# A minibinder for a DapH/DapD/GlmU-related protein

The target is a DapH/DapD/GlmU-related protein from Arcobacteraceae, and the sequence used here may be one domain of it. Its binding site combines a largely hydrophobic helical surface with neighbouring strands and loops rich in polar and aromatic residues.

Target sequence: MFRGYSLYSFITLIKDLFLTKILYPKCRIIRFPFYTRNEKQIIFGKNFTTGRGNRIDAFSFKTNERVIIFGDNCQINDYCHIAGAEKIKLGNNVLIASKVYITDHDHGDTSLDSLKMNPINRPIVSKPVMIEDDVWIGEGAMILKGVTIGKNSIVAAGAVVTKNIPPFSIVGGVPAKIIRTYSNE

Starting binder, 93 residues: HSSGDEQDMKAFIFLILLAVFIMSMEELVEQYKWIKADDYLDTDEEKKKKAEEKMDAAAKLFKKIMVDATGANPDDVHNLLEGIKNKFKKFLN

Predicted starting complex, target first:
């Protein structure tokens, strides 16, 4: 009790618990501030847990589309940004550390014709992202469009994942490379 | 004196819950400002209505909890929380 807790931190926890019960009753705890865009397109799953300052943005013009889907028991820590234009799906028990960026889109390809355009005018290109069950994503990692991260894999802190990751793998670096893959699950 | 100690504890609990309620109203205003700037599936009026509904739900929950935990007069708690809520609703304009 005396270690790591101020009165303000305690009152803040109580506030977050009450607001979670009112606004997100299937979630375990949402730590505010919590920013969503087009929340109708986001499924949080049971027992969803967040740190503070997270931003979850869904961008589909099809109102009924489920764009960002969390399985059960997912946890994200502080100051993550998850931005879906088409599909970002997380399985169960995914753990995401602080300051992680996940996106299924960007502004155009790298062709010379695209580079001649002002960036804001370049068309959006999207490819679905899948993060399978029991994946752990380290602090400050970036998961880019079209990536599938196989079950039970670990993305090291600061990695920029641009390619699919097999199950039971550890990856790191910029761009991320496989450090190790286990063949016996 | 156990009665005096119990009343002091209830007053402390009441003040904590009131602080939590005020912080909750501040958080709902902050969430609204973010949604108004960024969310485009809803009209500005729909965004405001949803924020007001969240504030109303919070006031209803906090009234029940404060009365149950402290024995405070339900009408007095209601008037206090409604007064605070209405001041925060002005930030939704």
């Amino acid at each position: 009790m005396f270690r790591g807790y101020s009165l303000y931190s305690f009152i803040t926890l109580i506030k977050d618990l009450f607001l979670t019960k009112i606004l997100y009753p299937k979630c375990r705890i949402i730590r505010f501030p919590f920013y969503t865009r087009n929340e109708k397109q986001i499924i949080f799953g049971k027992n969803f847990t967040t740190g503070r300052g997270n931003r979850i943005d869904a961008f589909s013009f099809k109102t009924n589309e489920r764009v960002i889907i969390f399985g059960d028991n997912c946890q994200i820590n502080d100051y993550c940004h998850i931005a879906g234009a088409e599909k970002i799906k997380l399985g169960n028990n995914v753990l995401i550390a602080s300051k992680v960026y996940i996106t299924d889109h960007d502004h155009g390809d790298t062709s010379l014709d695209s580079l001649k355009m002002n960036p804001i005018n370049r068309p959006i290109v999207s490819k679905p992202v899948m993060i399978e069950d029991d994946v752990w994503i380290g602090e400050g990692a970036m998961i880019l469009k079209g990536v599938t991260i196989g079950k039970n894999s670990i993305v090291a802190a600061g990695a920029v994942v641009t390619k699919n990751i097999p199950p039971f793998s550890i990856v790191g670096g910029v761009p991320a490379k496989i450090i190790r893959t286990y063949s016996n699950e | 004196h156990s009665s005096g100690d119990e009343q002091d504890m209830k007053a402390f609990i009441f003040l904590i819950l009131l602080a939590v309620f005020i912080m909750s109203m501040e958080e709902l205003v902050e969430q609204y400002k973010w949604i108004k700037a960024d969310d485009y599936l809803d009209t500005d009026e729909e965004k405001k209505k949803k924020a007001e509904e969240k504030m109303d739900a919070a006031a209803k929950l906090f009234k029940k909890i404060m009365v149950d935990a402290t024995g405070a007069n339900p009408d007095d708690v209601h008037n206090l929380l409604e007064g605070i809520k209405n001041k925060f609703k002005k930030f939704l304009n």

The binder's first helix lays Val20, Met23 and Leu28 along the target's helical surface, while its second helix covers target Phe18 and Ile22. The connecting loop reaches toward target Asn38 and Phe61. All structures and effects on binding described here are computed rather than measured. Each variant carries mutations in the binder and is compared with the template, the best design so far.

## The two helices

In our computational screen, Ser24→Asn/Leu61→Met is predicted to leave binding about the same. Asn24 touches target Leu19 as serine does, and Met61 reaches beyond target Ile22 to Phe18 and Lys21. Elsewhere, the salt bridge from binder Glu27 to target Lys15 is among the contacts lost, so gains and losses may cancel. The template stays.

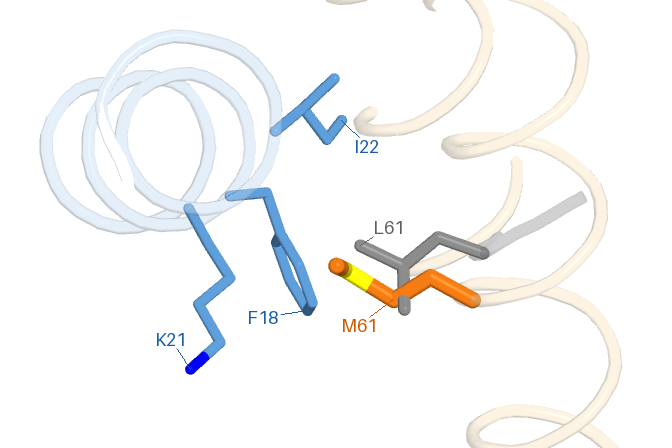
Leu61→Met near target Phe18, Lys21 and Ile22, with the old side chain gray, the new one orange and target residues blue. The close-ups each come from a single predicted structure, whose polar contacts are dashed; the text goes by what most predictions agree on, which may be fewer bonds.

When you put Glu27→Trp/Glu30→Leu into the binder, predicted affinity falls, and the pair is dropped. Trp27 keeps contact with target Leu19 and Phe32 and adds Pro33, but cannot form the salt bridge to Lys15. Leu30 loses the glutamate's marginal contact with target Tyr35, and binder Ile16 and Trp34 also lose contacts. The bulky indole may displace the helix, although neither mutation is tested alone.

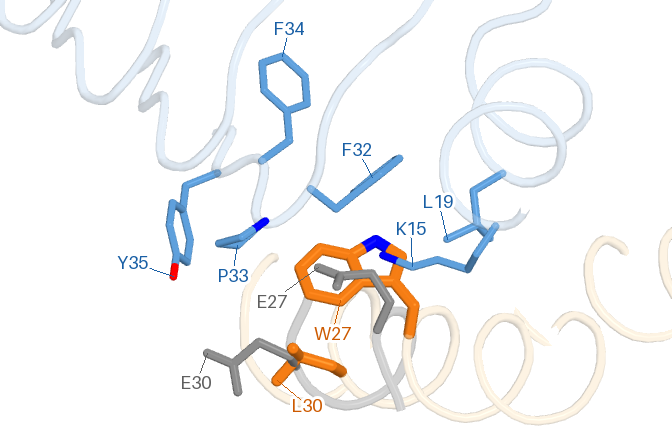
Glu27→Trp/Glu30→Leu beside target Lys15, Leu19, Phe32, Pro33 and Tyr35.

Following Lys50→Ile/Phe62→Tyr, the target is expected to be bound about as well as by the template, which is retained. Ile50 removes a positive charge near target Lys40 but makes no lasting contact, while Tyr62 rests against target Phe18 as phenylalanine does. Repulsion between the lysines therefore seems to cost little.

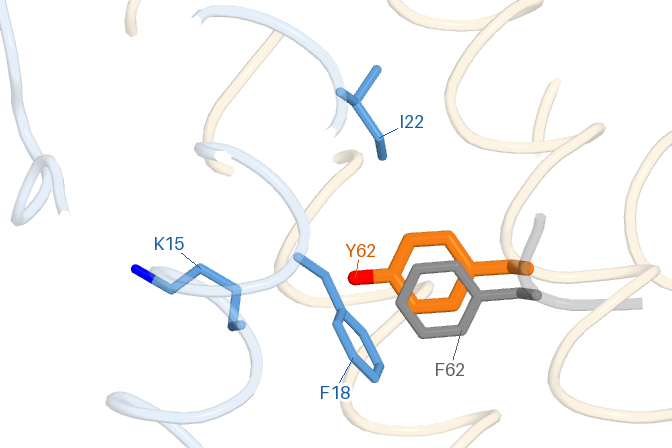
Phe62→Tyr with target Lys15, Phe18 and Ile22.

## Around the connecting loop

The screen predicts that Gln31→Arg/Asp39→Arg strengthens binding. Gln31 only grazes the target, whereas the longer Arg31 lies against target Leu23, hydrogen-bonds to Tyr24 and forms a salt bridge with Glu39. Arginine suits such a boundary, offering a hydrocarbon stem to the nonpolar side and a charged tip to the polar side.

Arg39, by contrast, gives up the aspartate's hydrogen bond to the backbone of target Asn38 and finds no stable partner. The contacts suggest Arg31 as the source of the gain, but the paired change cannot establish this. The variant becomes the template.

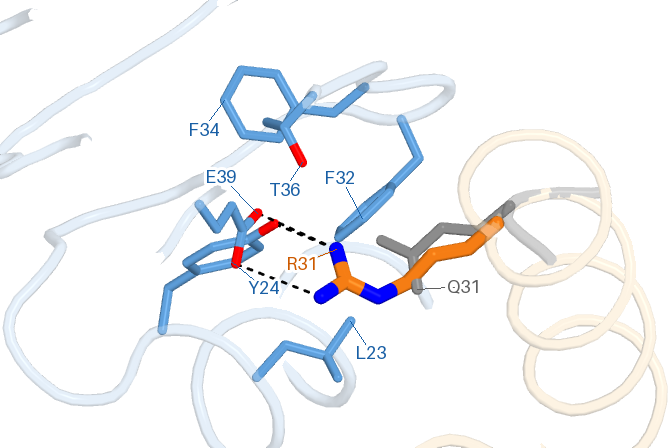
Gln31→Arg among target Leu23, Tyr24, Phe32 and Glu39.

When you put Asp38→Asn into the binder, computed affinity holds. Asp38, at the end of the first helix, lies against target Arg37 and hydrogen-bonds to the backbone of target Asn38; the neutral amide merely brushes Arg37. These contacts appear dispensable, and the template is unchanged.

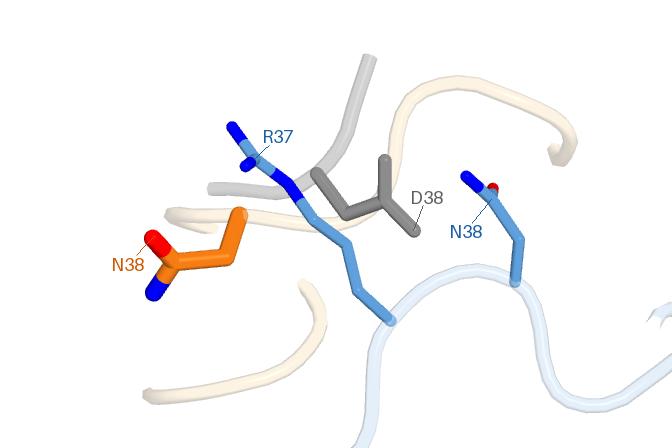
Binder Asp38→Asn next to target Arg37 and Asn38.

## The patch around target Phe18 and Ile22

Following Ala57→Glu, the target is predicted to be bound better than by the template. Alanine, on the second helix, scarcely reaches target Ile22, while glutamate rests against it. Binder Lys54 also gains a hydrogen bond to the backbone of that residue, although binder Arg31 loses its bond to target Tyr24.

No new salt bridge to the target appears, so the benefit plausibly comes from the longer side chain's packing and the positioning of binder Lys54. Glu57 is carried forward.

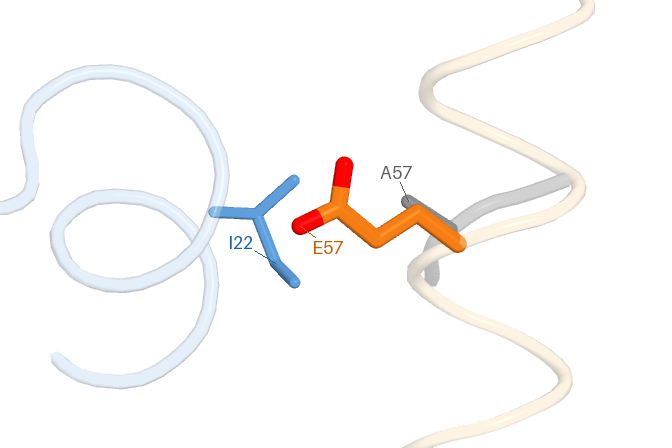
Ala57→Glu beside target Ile22.

In our screen, Ser24→Asn/Leu41→Met is predicted to make little difference and is not kept. Asn24 retains target Leu19 but loses Phe18, which binder Leu17 now touches. In the loop, Met41 retains target Asn38 but loses Thr63. The salt bridge from binder Glu27 to target Lys15 again disappears without evident cost.

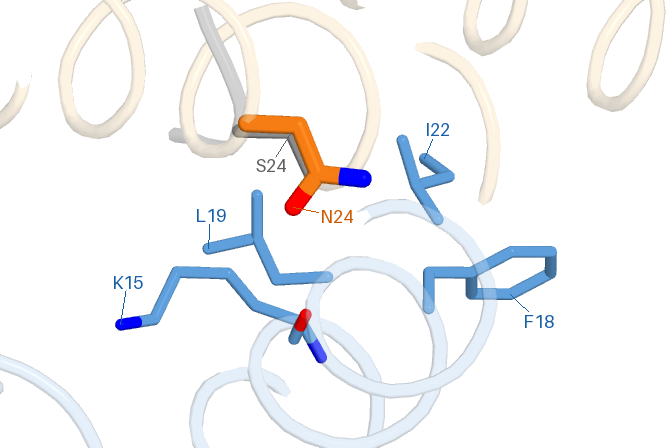
Ser24→Asn with target Lys15, Phe18, Leu19 and Ile22.

When you put Phe62→Pro into the binder, modelled affinity stays level. Proline still meets target Phe18, though binder Ile16 and Val20 lose contact with target Ile11. Proline usually strains a helix, and the contacts do not explain why it is tolerated here. The template keeps Phe62.

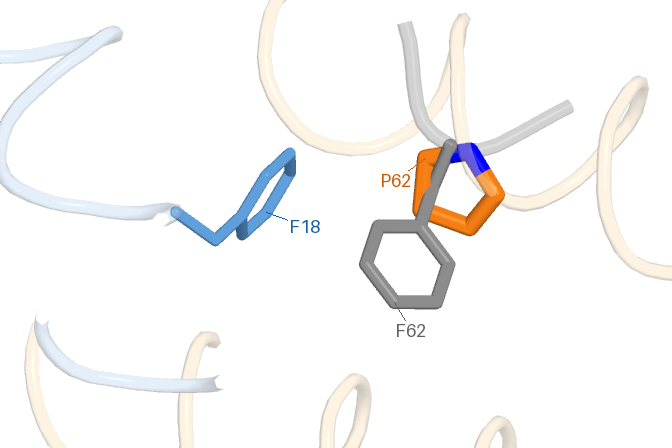
Phe62→Pro beside target Phe18.

## The loop and its flanking helices

Following Arg39→Asp/Phe62→Met, the target is expected to be bound more tightly than by the template. The restored Asp39 regains its hydrogen bond to the backbone of target Asn38. Nearby, binder Tyr40 gains hydrogen bonds to that same residue, and binder Asp38 forms a salt bridge with target Arg37. Flexible Met62 takes over the contact with target Phe18.

A better seated loop is a reasonable explanation, but the two contributions are not separated. Both mutations enter the template, joining Arg31 and Glu57.

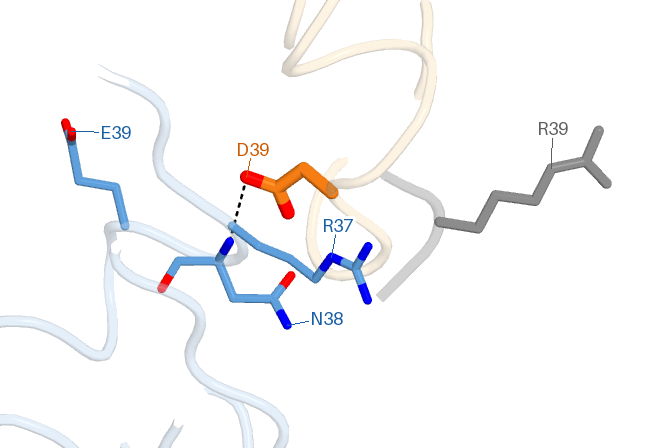
Arg39→Asp near target Arg37, Asn38 and Glu39, with the old binder laid onto the new pose.

The screen predicts essentially unchanged binding for Tyr40→Asp. Tyrosine lies against target Asn38, Phe59 and Phe61, and hydrogen-bonds to Asn38 and the backbones of Phe59 and Ser60. Aspartate keeps only a faint contact with target Asn38. The contacts do not account for so mild an outcome, and Tyr40 stays.

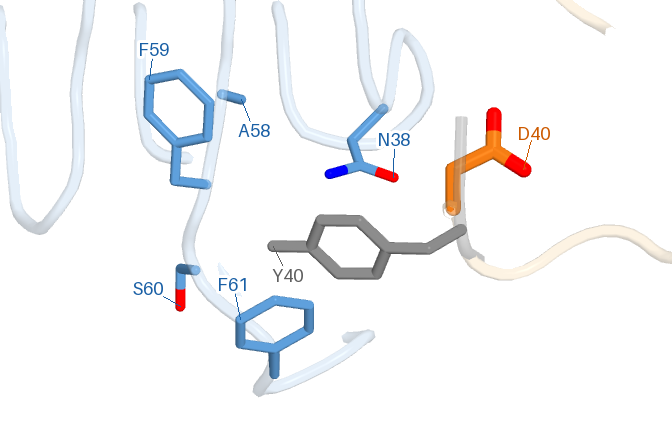
Tyr40→Asp with target Asn38, Phe59, Ser60 and Phe61.

When you put Ser24→Leu/Tyr40→Val into the binder, predicted affinity drops, and the template stands. Of the tyrosine's contacts, Val40 keeps only the backbone hydrogen bond to target Asn38. Leu24 adds target Lys15 to the serine's contacts with Phe18 and Leu19, but binder Val20 and Ala58 lose their hold on target Phe18. Since aspartate can replace Tyr40, crowding by Leu24 is a plausible cause, though a penalty specific to valine remains possible.

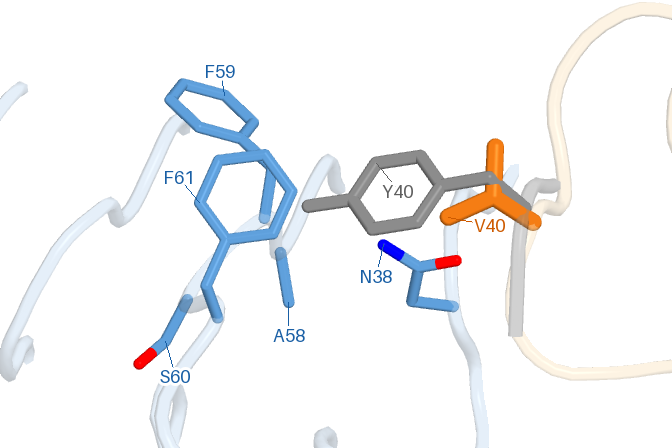
Tyr40→Val with target Asn38, Phe59, Ser60 and Phe61.

## Charged and aromatic positions across the interface

Following Glu27→Arg, the target is predicted to be bound as well as by the template. Arginine gives up the salt bridge to target Lys15, keeps Leu19 and Phe32, and adds Pro33. Tolerance of this charge reversal suggests that the lost salt bridge alone does not explain the earlier Trp27/Leu30 result. Glu27 is retained.

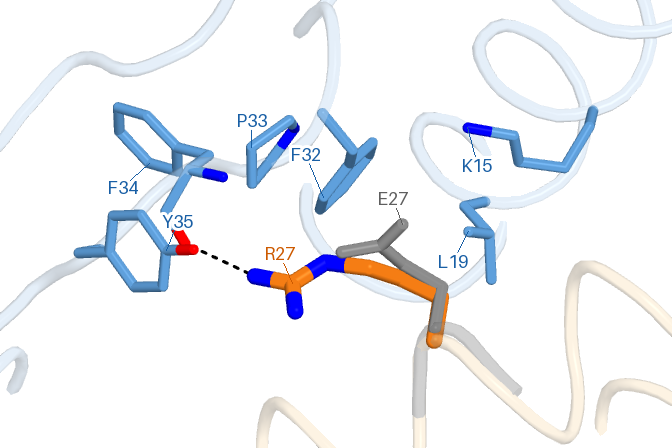
Glu27→Arg beside target Lys15, Leu19, Phe32 and Pro33.

In our computational screen, Met23→Trp/Trp34→Gln is predicted to leave binding much as it is. Trp23 adds target Tyr8 to the methionine's contacts with Ile11, Thr12 and Lys15. Gln34, like tryptophan, touches target Tyr35 and hydrogen-bonds to the backbone of Thr36, so an amide can apparently stand in for the indole. Neither mutation is adopted.

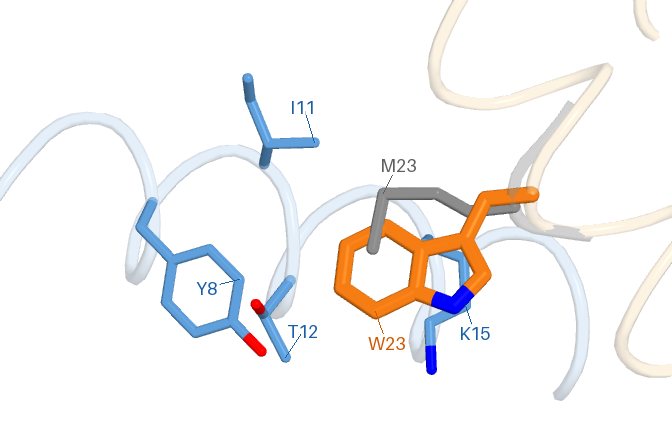
Met23→Trp among target Tyr8, Ile11, Thr12 and Lys15.

When you put Tyr40→Arg/Leu61→Tyr into the binder, computed affinity holds steady. Arg40 preserves only the backbone hydrogen bond to target Asn38, which needs no particular side chain. Tyr61 covers target Phe18, Lys21 and Ile22 just as leucine does, so its ring seems to add little. The template stays.

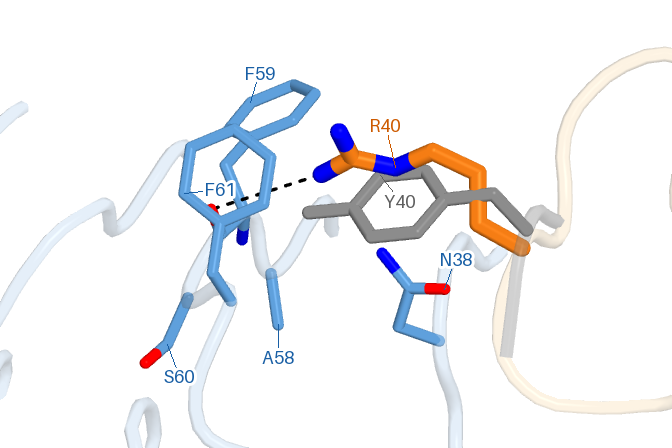
Tyr40→Arg with target Asn38, Phe59, Ser60 and Phe61.

Following Glu27→Ala/Asp38→Leu, binding is expected to match that of the template, which is kept. The salt bridges to target Lys15 and Arg37 vanish. Ala27 hardly reaches target Leu19, while Leu38 still leans on target Arg37. These ion pairs may contribute little because water competes for the charges.

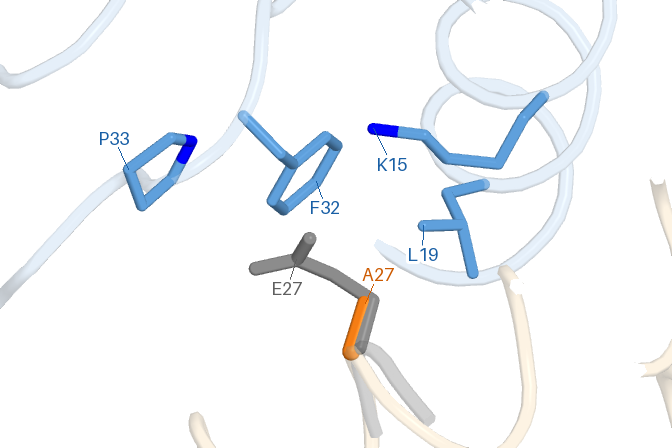
Glu27→Ala beside target Lys15, Leu19, Phe32 and Pro33.

The screen predicts no clear change for Asp38→Glu/Ala58→Ile, and the pair is not kept. Glu38 preserves the salt bridge to target Arg37 and adds a backbone hydrogen bond, while Ile58 extends from target Phe18 to Ile22. Binder Leu28, Lys54 and Leu61 each lose some packing, suggesting that the added bulk merely redistributes contact.

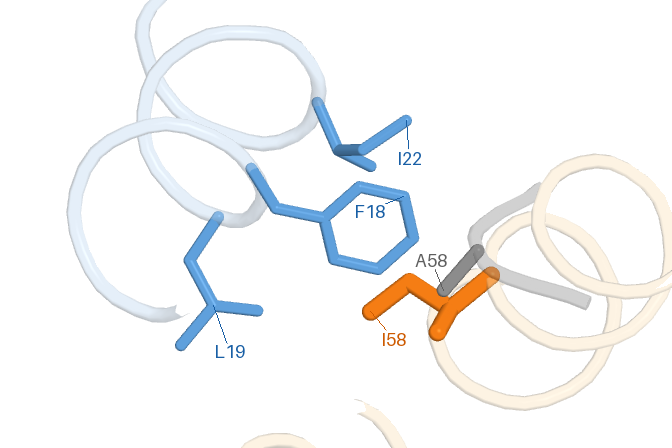
Ala58→Ile near target Phe18, Leu19 and Ile22.

## The whole interface

The best design is the template formed by Arg39→Asp/Phe62→Met. It differs from the start by Gln31→Arg/Ala57→Glu/Phe62→Met and is predicted to bind far better.

Final sequence: HSSGDEQDMKAFIFLILLAVFIMSMEELVERYKWIKADDYLDTDEEKKKKAEEKMDEAAKLMKKIMVDATGANPDDVHNLLEGIKNKFKKFLN

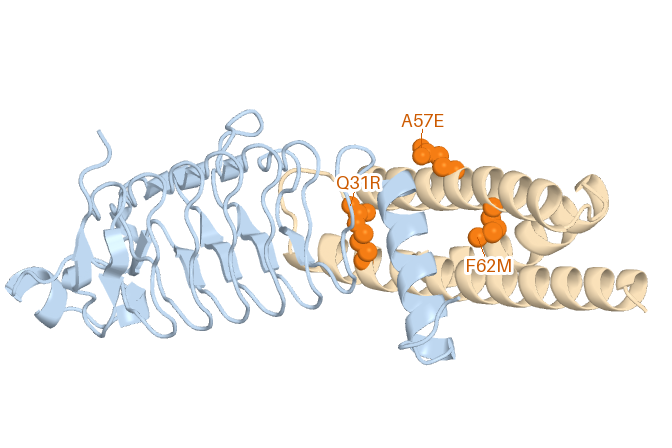
The final complex, with the target pale blue, the binder pale orange and side chains that differ from the start as orange spheres.

The predictions favor a binder that covers the helical surface around target Phe18, Leu19 and Ile22 with nonpolar side chains, here Val20, Met23, Leu28, Leu61, Met62 and Ile65. Binder positions 23, 61 and 62 accept several shapes. At the border of this patch, they favor long side chains: Glu57 against target Ile22, the only gain isolated by a single mutation, and probably Arg31 spanning target Leu23 and Glu39.

In the binder's loop, the favored arrangement has Asp39 hydrogen-bonded to the backbone of target Asn38. The ring of binder Tyr40 and the salt bridges from binder positions 27 and 38 appear replaceable. The combinations to avoid are Trp27 with Leu30 and Leu24 with Val40, so a cautious design keeps position 24 small or polar and adds no hydrophobic bulk at positions 27 and 30.